Antibody substitutions against a bacterial fasciclin domain-containing protein

The starting design is an antibody Fv that sits against a bacterial fasciclin domain-containing protein, reaching across helices, strands and loops on its surface.

Starting design: VH: QVQLQESGPGLVKPSQTLSLTCSFSGFSLSKFDVAVGWIRQPSGKGLEWLAHILLDDLKFYNPSLKSRLTISKDTSKNQVSLKITSVTAADTAVYFCAHFDLRKHAFDYWGQGTLVTVSS VL: DIQMTQSTSSLSASVGDRVTITCRASQSIDGDLNWYQQKPGKAVKLLIYYASKLQSGVPSRFSGSGSGTDYTLTISSLQQEDFATYFCQQDFDYPETFGQGTKLEIK

Target: MTDIIDTTIQAGSLNTLVTAIETASLVNILKGTGPFTLFAPTDDAFGKLPKGVVNELLKDISKLKKILAYHVLTGKVMAAAITKMKTIKTVESSKIKINVPTDTKNIKVNDSIVTTFDVAADNGVIHIIDTVLTPASILL

Co-folded model of the target and the binder:
Amino acid sequence: MTDIIDTTIQAGSLNTLVTAIETASLVNILKGTGPFTLFAPTDDAFGKLPKGVVNELLKDISKLKKILAYHVLTGKVMAAAITKMKTIKTVESSKIKINVPTDTKNIKVNDSIVTTFDVAADNGVIHIIDTVLTPASILL
Amino acid sequence: QVQLQESGPGLVKPSQTLSLTCSFSGFSLSKFDVAVGWIRQPSGKGLEWLAHILLDDLKFYNPSLKSRLTISKDTSKNQVSLKITSVTAADTAVYFCAHFDLRKHAFDYWGQGTLVTVSS
Amino acid sequence: DIQMTQSTSSLSASVGDRVTITCRASQSIDGDLNWYQQKPGKAVKLLIYYASKLQSGVPSRFSGSGSGTDYTLTISSLQQEDFATYFCQQDFDYPETFGQGTKLEIK
């Protein structure tokens, strides 16, 4: 069976995220017992960032860890639970906001659309998102 | 078994830097979603969160004190340190370090505390 | 910052009494409320997390309840070892903040 890291690699569209996790030395933690929830930005989500921002993040490990920790929850938080919440506290300690639009089924976490929910892994769950999440303390 | 113990100078003169050390056992900051935090209690007052650290180097500070605080972990030891610069009598307090469980979102194990007095 | 208010600073009770300690948040904290016990010269002890969940090793006579802005800690039958100071603490928003404490004393 496959953990969150192996599942993220196997998706094929999350390569920048994998590089970021490796660069931040978070692989072993996310391969741990968990359970964890990972909001996983696609390569296209990283592509929405201004030119050079990804390269600058990969050079600033402290900032990179903070951004990545903002994409991780402790516990296995499935879509059904997310839709009942207004906010969720991340490993980074600050909150993401949940928006469930009345006229669509497109759930937003902050300003990011969740494009795929409930991607199963042995030690948690992955939700694929279309924009990189940024805590209020960090400006990209 | 989670254990934490504070050590500090006991007495510090005004305007100096207060240095505190938390020695801990029974957990690791680098292998699990756990933080170590510092909380203080001035005499006759309530508890005030100061700072916490997780993932060895991800640091958070109380905004009211941020410019004066530095938290760090010794990568070769199970120790977390806190420094407070430019101390005054208002920094006289019992200082606690505590284990923060990110799953509970709570400080579930505390040290005994160490008294620090700021006096000339 | 979210202010946590424990309106009663001192409360007198006898062994065997049912005791309720209250805590009010300056805004809704959605159940992200912890309760701690402090005795002189002792490490602070977590009692309740997420408003109502009992920490391992804490006697079942302790319980927590509440929602929104108003929370309570209840001791169903007070024991001699329960005379202490009790603090609430919110973990809803940064920075984490504590109530000023309620000292529970022998009547």

All structures and outcomes here are computed, and none has been confirmed by experiment. Antibody residues carry H: for the heavy chain or L: for the light chain and are numbered sequentially along each. Target residues have no prefix.

In CDR-H2, H:Leu55 makes a backbone hydrogen bond to the target's helical Lys65, and H:Asp57 forms a salt bridge with the same lysine. H:Leu58 rests against Lys66 and H:Phe60 against Glu92. In CDR-H3, H:Leu102 meets Val91, H:Arg103 hydrogen-bonds to the backbone of Gly34, and H:His105 lies against Lys89. In CDR-L3, L:Asp91 engages Lys89 and L:Phe92 engages Lys95. Each trial is compared with the working design, meaning the best so far.

Is the H:L102W variant a stronger binder than the starting design? No, it is predicted to be far weaker. The leucine sits against Val91 in a target loop, whereas the tryptophan variant cannot be placed reliably on the target. Both side chains are hydrophobic, so the likely trouble is the size and shape of the indole ring. The leucine stays.

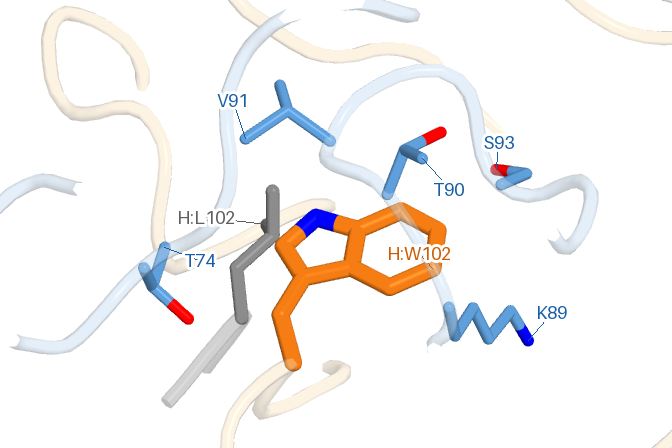
H:L102W near target Lys89, Val91 and Ser93, with the old side chain gray, the new one orange and target residues blue. Dashes in these pictures mark polar contacts in a single prediction; the discussion ignores those that don't recur across predictions.

Is L:D93N a gain, a loss or neutral for binding? It is predicted to be neutral. This CDR-L3 aspartate only grazes Lys95, and the asparagine makes no lasting contact. Removing the charge while keeping the size changes little, which suggests that this acid contributes little here. The working design is unchanged.

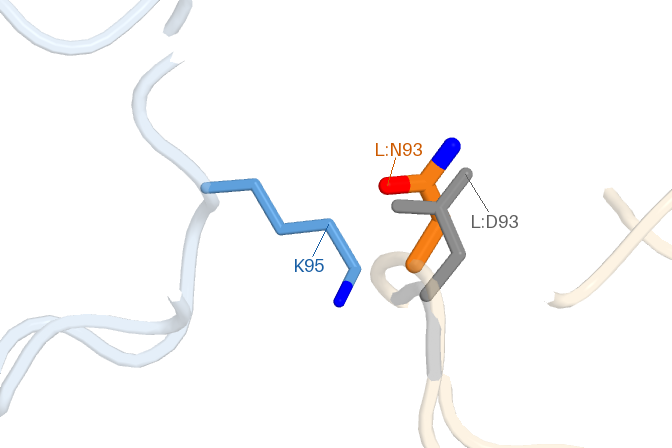
L:D93N shown with target Lys95.

Is H:L55Y harmful or helpful to the complex? It is very harmful in the prediction. The leucine bonds to Lys65 through its backbone, and with tyrosine no dependable arrangement emerges. Tyrosine has the same backbone atoms, so its longer, rigid side chain may keep CDR-H2 from seating. The substitution is dropped.

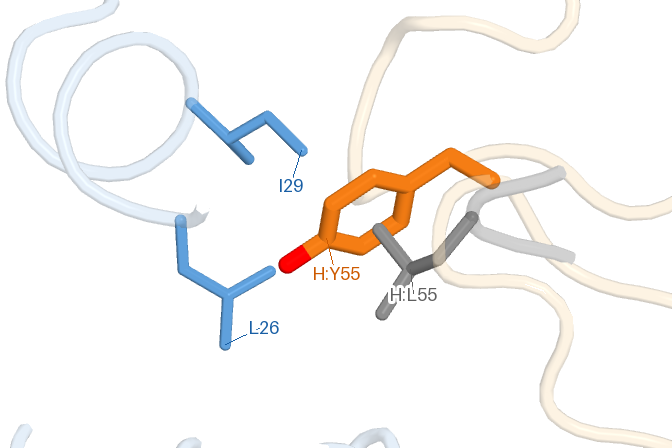
H:L55Y laid onto the earlier design's pose, beside target Leu26 and Ile29.

Which way does L:D91E shift affinity? Downward, with a plain drop predicted. The aspartate holds Lys89, on a target strand, through both a backbone hydrogen bond and a salt bridge, while the glutamate variant's placement is uncertain. Since the charge is conserved, the extra methylene probably spoils the spacing that lets these interactions form together. The aspartate stays.

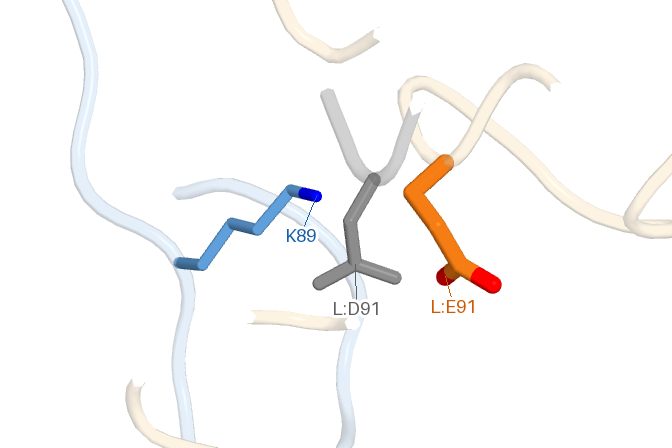
L:D91E shown with target Lys89.

Should H:D33Y go forward into affinity maturation? No, it is predicted to undermine binding severely. This CDR-H1 aspartate only brushes Thr74, yet the tyrosine variant finds no settled position. So faint a contact does not explain the loss, though a large ring could crowd the interface or reshape the loop. The substitution is set aside.

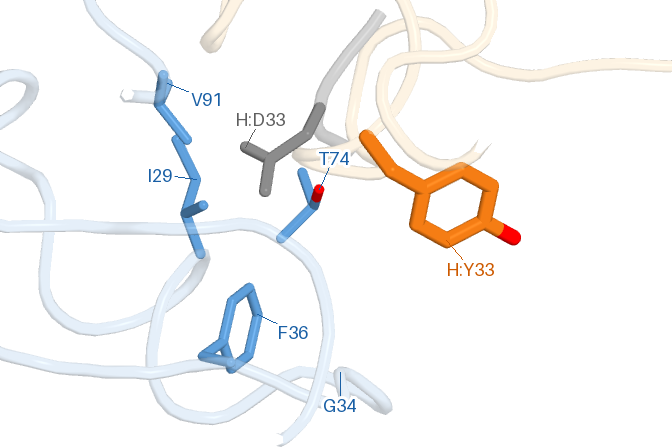
H:D33Y among target Ile29, Gly34, Phe36, Thr74 and Val91.

What verdict does H:F60Y earn? Neutral, as predicted binding is about flat. The phenylalanine lies against Glu92. Tyrosine keeps that contact, reaches Lys66 and adds a hydrogen bond to the Glu92 backbone, but H:Leu102 loses its contact with Val91. The local gains may be offset by that loss elsewhere, and the working design remains as it is.

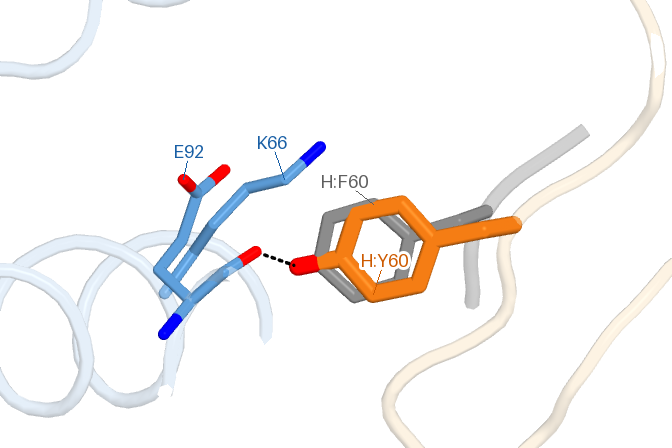
H:F60Y beside target Lys66 and Glu92.

Does the H:K31L variant bind more strongly than the working design? No, its predicted binding is much weaker. The CDR-H1 lysine just reaches Ile29 on a target helix. Leucine might seem a natural partner for isoleucine, but the variant has no well-defined binding mode. The contacts offer no clear reason, and the leucine is not adopted.

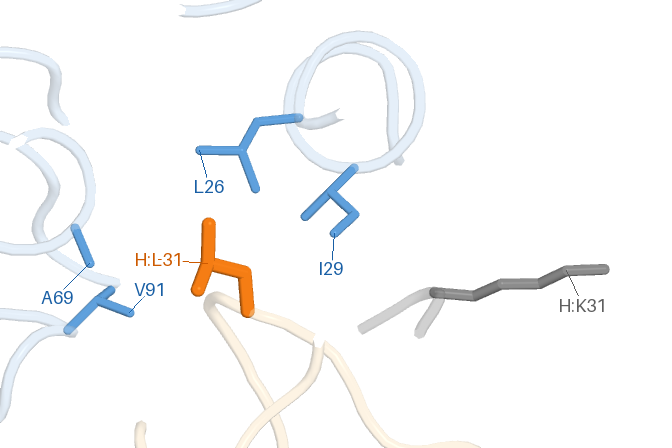
H:K31L laid onto the earlier design's pose, with target Leu26, Ile29, Ala69 and Val91.

Do H:L55W and L:F92D together count as a gain, a loss or neutral? They are a large predicted loss. Beforehand, H:Leu55 bonds to Lys65 through its backbone, and L:Phe92 both leans on Lys95 and makes a backbone hydrogen bond to it. Afterwards the complex is poorly defined. A bulky ring at H:55 echoes the tyrosine result, but this trial cannot separate the two substitutions. The pair is dropped.

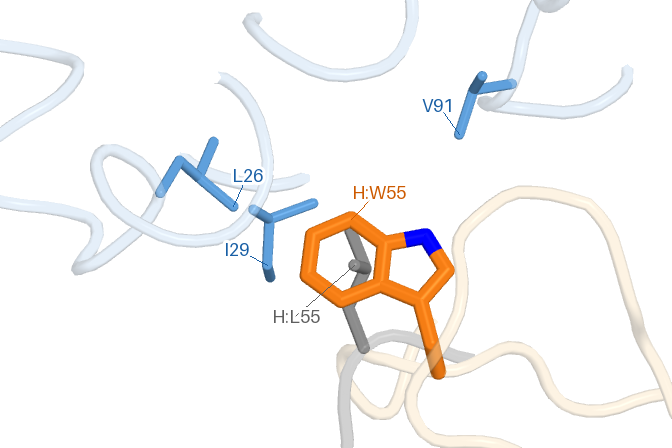
H:L55W near target Leu26, Ile29 and Val91.

Does combining H:D57N with L:F92L help or harm the complex? It is predicted to do great harm. Asparagine lacks the charge behind the salt bridge to Lys65, and leucine replaces the aromatic ring beside Lys95. The variant has no trustworthy placement, and either change or both could be responsible. Neither is kept.

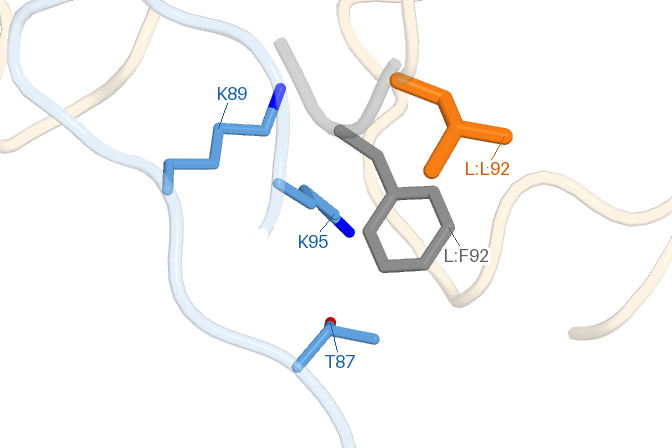
L:F92L near target Thr87, Lys89 and Lys95.

In which direction do H:D33Y and H:R103S move affinity? Downward, and steeply, according to the prediction. The light touch of H:Asp33 on Thr74 and the hydrogen bond from H:Arg103 to Gly34 give way to an uncertain complex. Serine is probably too short to reach that target backbone. However, H:D33Y is already very damaging alone, so the serine's own effect is unknown. Both are discarded.

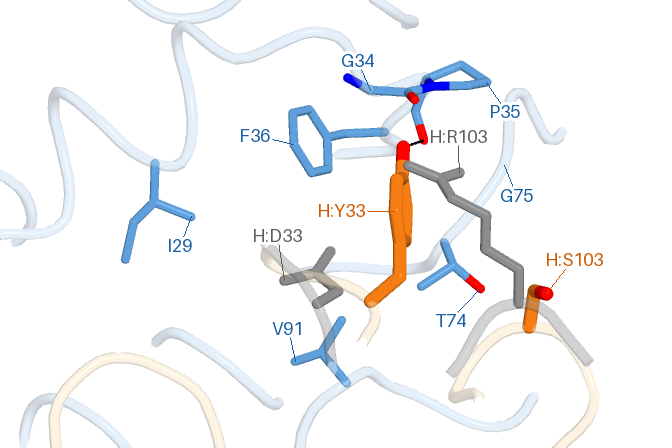
H:D33Y and H:R103S with target Gly34, Pro35, Phe36 and Thr74.

Should H:D33V and L:F92D be carried forward together? No, the pair is predicted to weaken binding greatly. The original residues touch Thr74 and Lys95 respectively, and the variant cannot be positioned with confidence. Valine is much smaller than tyrosine, so H:33 may need polarity as well as compactness, but the accompanying light-chain substitution leaves that unproven. The working design stands.

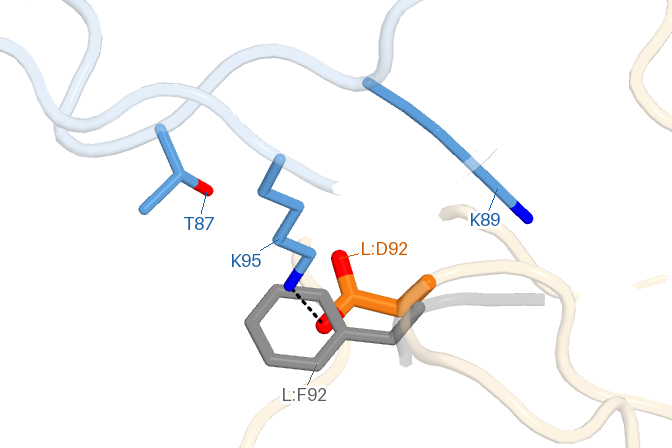
L:F92D near target Thr87, Lys89 and Lys95.

What is the verdict on H:F60E? Favorable, as predicted binding goes up. In place of a ring resting on Glu92, the glutamate forms a salt bridge with Lys66, and H:His52 gains a hydrogen bond to Ser93. The new acid lies close to the like charge of Glu92, but the gains apparently outweigh that repulsion. Tyrosine also reaches Lys66 without a net benefit, which suggests that pairing with its charge is what matters. H:F60E enters the working design.

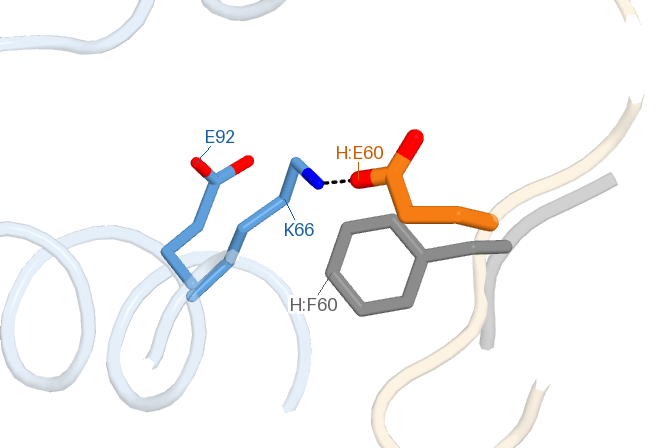
H:F60E beside target Lys66 and Glu92.

Is a variant with H:L58H and L:D32E stronger than this new working design? No, it is expected to bind far more weakly. H:Leu58 rests on Lys66 and L:Asp32, in CDR-L1, skims Lys95, while the variant has no reliable fit. Polar histidine may suit the hydrocarbon stem of lysine less well than leucine does, though the longer acid could also contribute. Neither is retained.

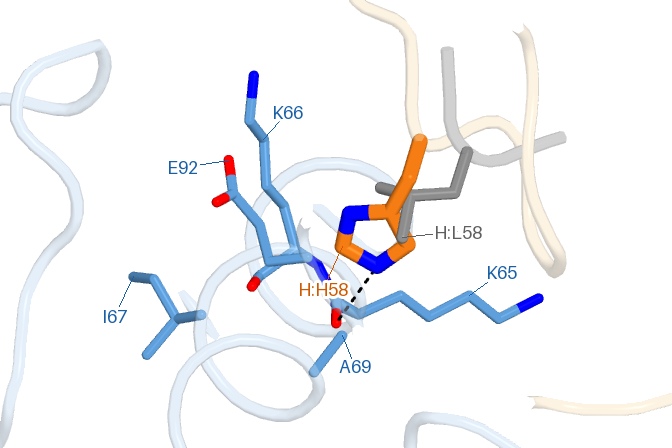
H:L58H near target Lys65, Lys66, Ala69 and Glu92.

Would you call H:H52F a gain, a loss or neutral? It is a large loss in predicted binding. This CDR-H2 histidine hydrogen-bonds to Ser93 on a target strand, and with phenylalanine the docking becomes uncertain. Phenylalanine supplies a ring without nitrogens to donate or accept a hydrogen bond, so the position seems to need more than aromatic bulk. The histidine stays.

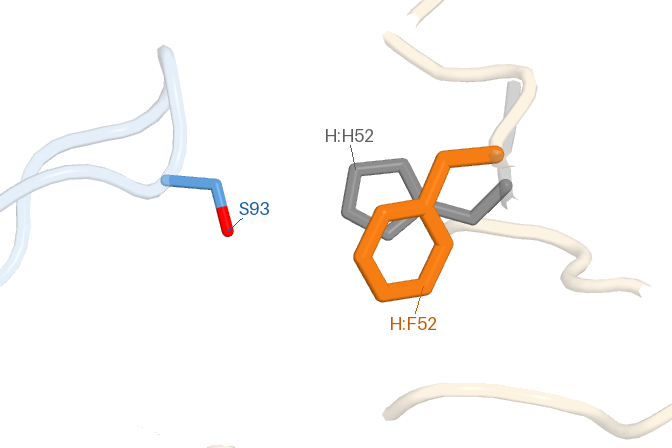
H:H52F shown with target Ser93.

Are H:K31T and H:D57E together harmful or helpful? They are predicted to be helpful. In the working design, H:Lys31 has no lasting target contact, whereas threonine lightly touches Ile29. H:Asp57 lies against Lys65 and forms a salt bridge with it. The longer glutamate lies along both Ser62 and Lys65, though the salt bridge is not seen in this variant. Elsewhere, H:Arg103 gains a hydrogen bond to the Pro35 backbone. Broader contact may explain the improvement, but neither substitution can be credited alone. Both join the working design.

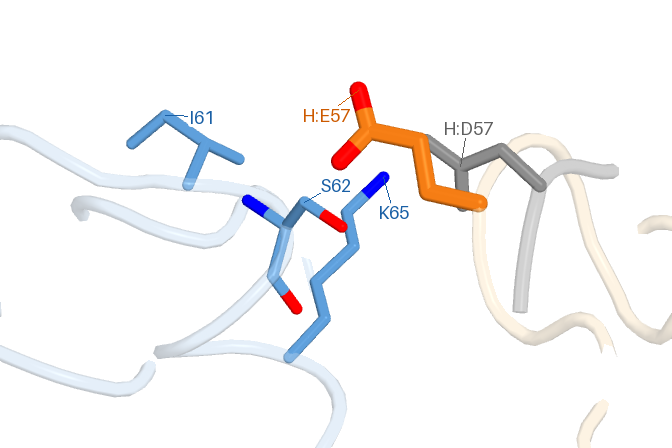
H:D57E beside target Ile61, Ser62 and Lys65.

Which way does L:F92D, made on its own, shift affinity? Upward, with a plain rise predicted. The phenylalanine's packing and backbone hydrogen bond with Lys95 are exchanged for a salt bridge, suggesting that this lysine is better met by an opposite charge. The earlier losses involving L:F92D may therefore stem from its partners, H:L55W and H:D33V, although the working design has also changed since then. The aspartate is kept.

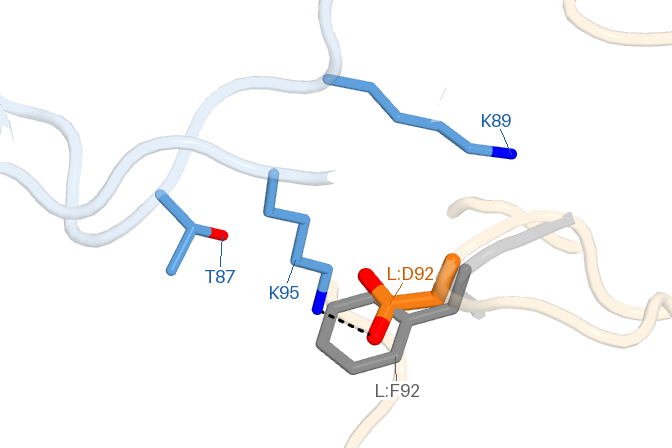
L:F92D shown with target Thr87, Lys89 and Lys95.

Does H:F32L belong in a round of affinity maturation? No, it is predicted to weaken binding. This CDR-H1 phenylalanine nestles into a hydrophobic patch formed by Leu26, Ile29, Leu30, Phe36, Val72 and Val91. Leucine stays on the patch but no longer reaches Leu26 or Val72, so it probably fills the space less completely. The phenylalanine stays.

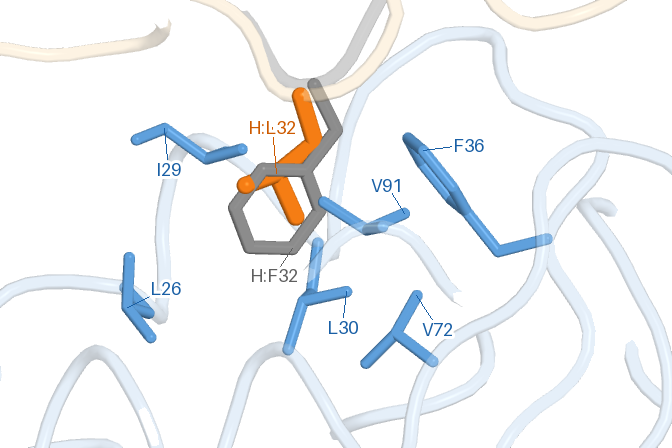
H:F32L among target Leu26, Ile29, Leu30, Phe36, Val72 and Val91.

The best design overall carries H:K31T, H:D57E, H:F60E and L:F92D. Its predicted binding is far better than that of the start, and its interface is modelled with confidence.

Final design: VH: QVQLQESGPGLVKPSQTLSLTCSFSGFSLSTFDVAVGWIRQPSGKGLEWLAHILLDELKEYNPSLKSRLTISKDTSKNQVSLKITSVTAADTAVYFCAHFDLRKHAFDYWGQGTLVTVSS VL: DIQMTQSTSSLSASVGDRVTITCRASQSIDGDLNWYQQKPGKAVKLLIYYASKLQSGVPSRFSGSGSGTDYTLTISSLQQEDFATYFCQQDDDYPETFGQGTKLEIK

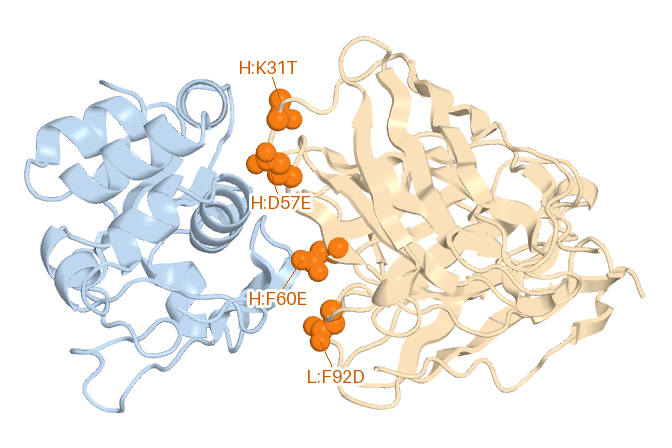
The whole final complex, with the target pale blue, the antibody pale orange and side chains that differ from the start as orange spheres.

Against this target, the predictions favor acids placed opposite its lysines. In the final model, H:Glu57 forms a salt bridge with Lys65, H:Glu60 with Lys66, L:Asp91 with Lys89 and L:Asp92 with Lys95. Length appears to matter as well as charge, since L:91 prefers aspartate to glutamate. The charge at L:93 seems dispensable, at least in the starting design.

They also favor well-fitted nonpolar side chains: phenylalanine at H:32 for the hydrophobic patch, and leucines at H:55 against Ile29, at H:58 against Lys65, Lys66 and Ala69, and at H:102 against Val91. Polar support comes from H:His52 bonding to Ser93, H:Arg103 bonding to the backbone of Gly34 and Pro35, and H:His105 resting on Lys89. The predictions argue against large rings at H:33, H:55 and H:102, leucine at H:31 or H:32, and phenylalanine at H:52.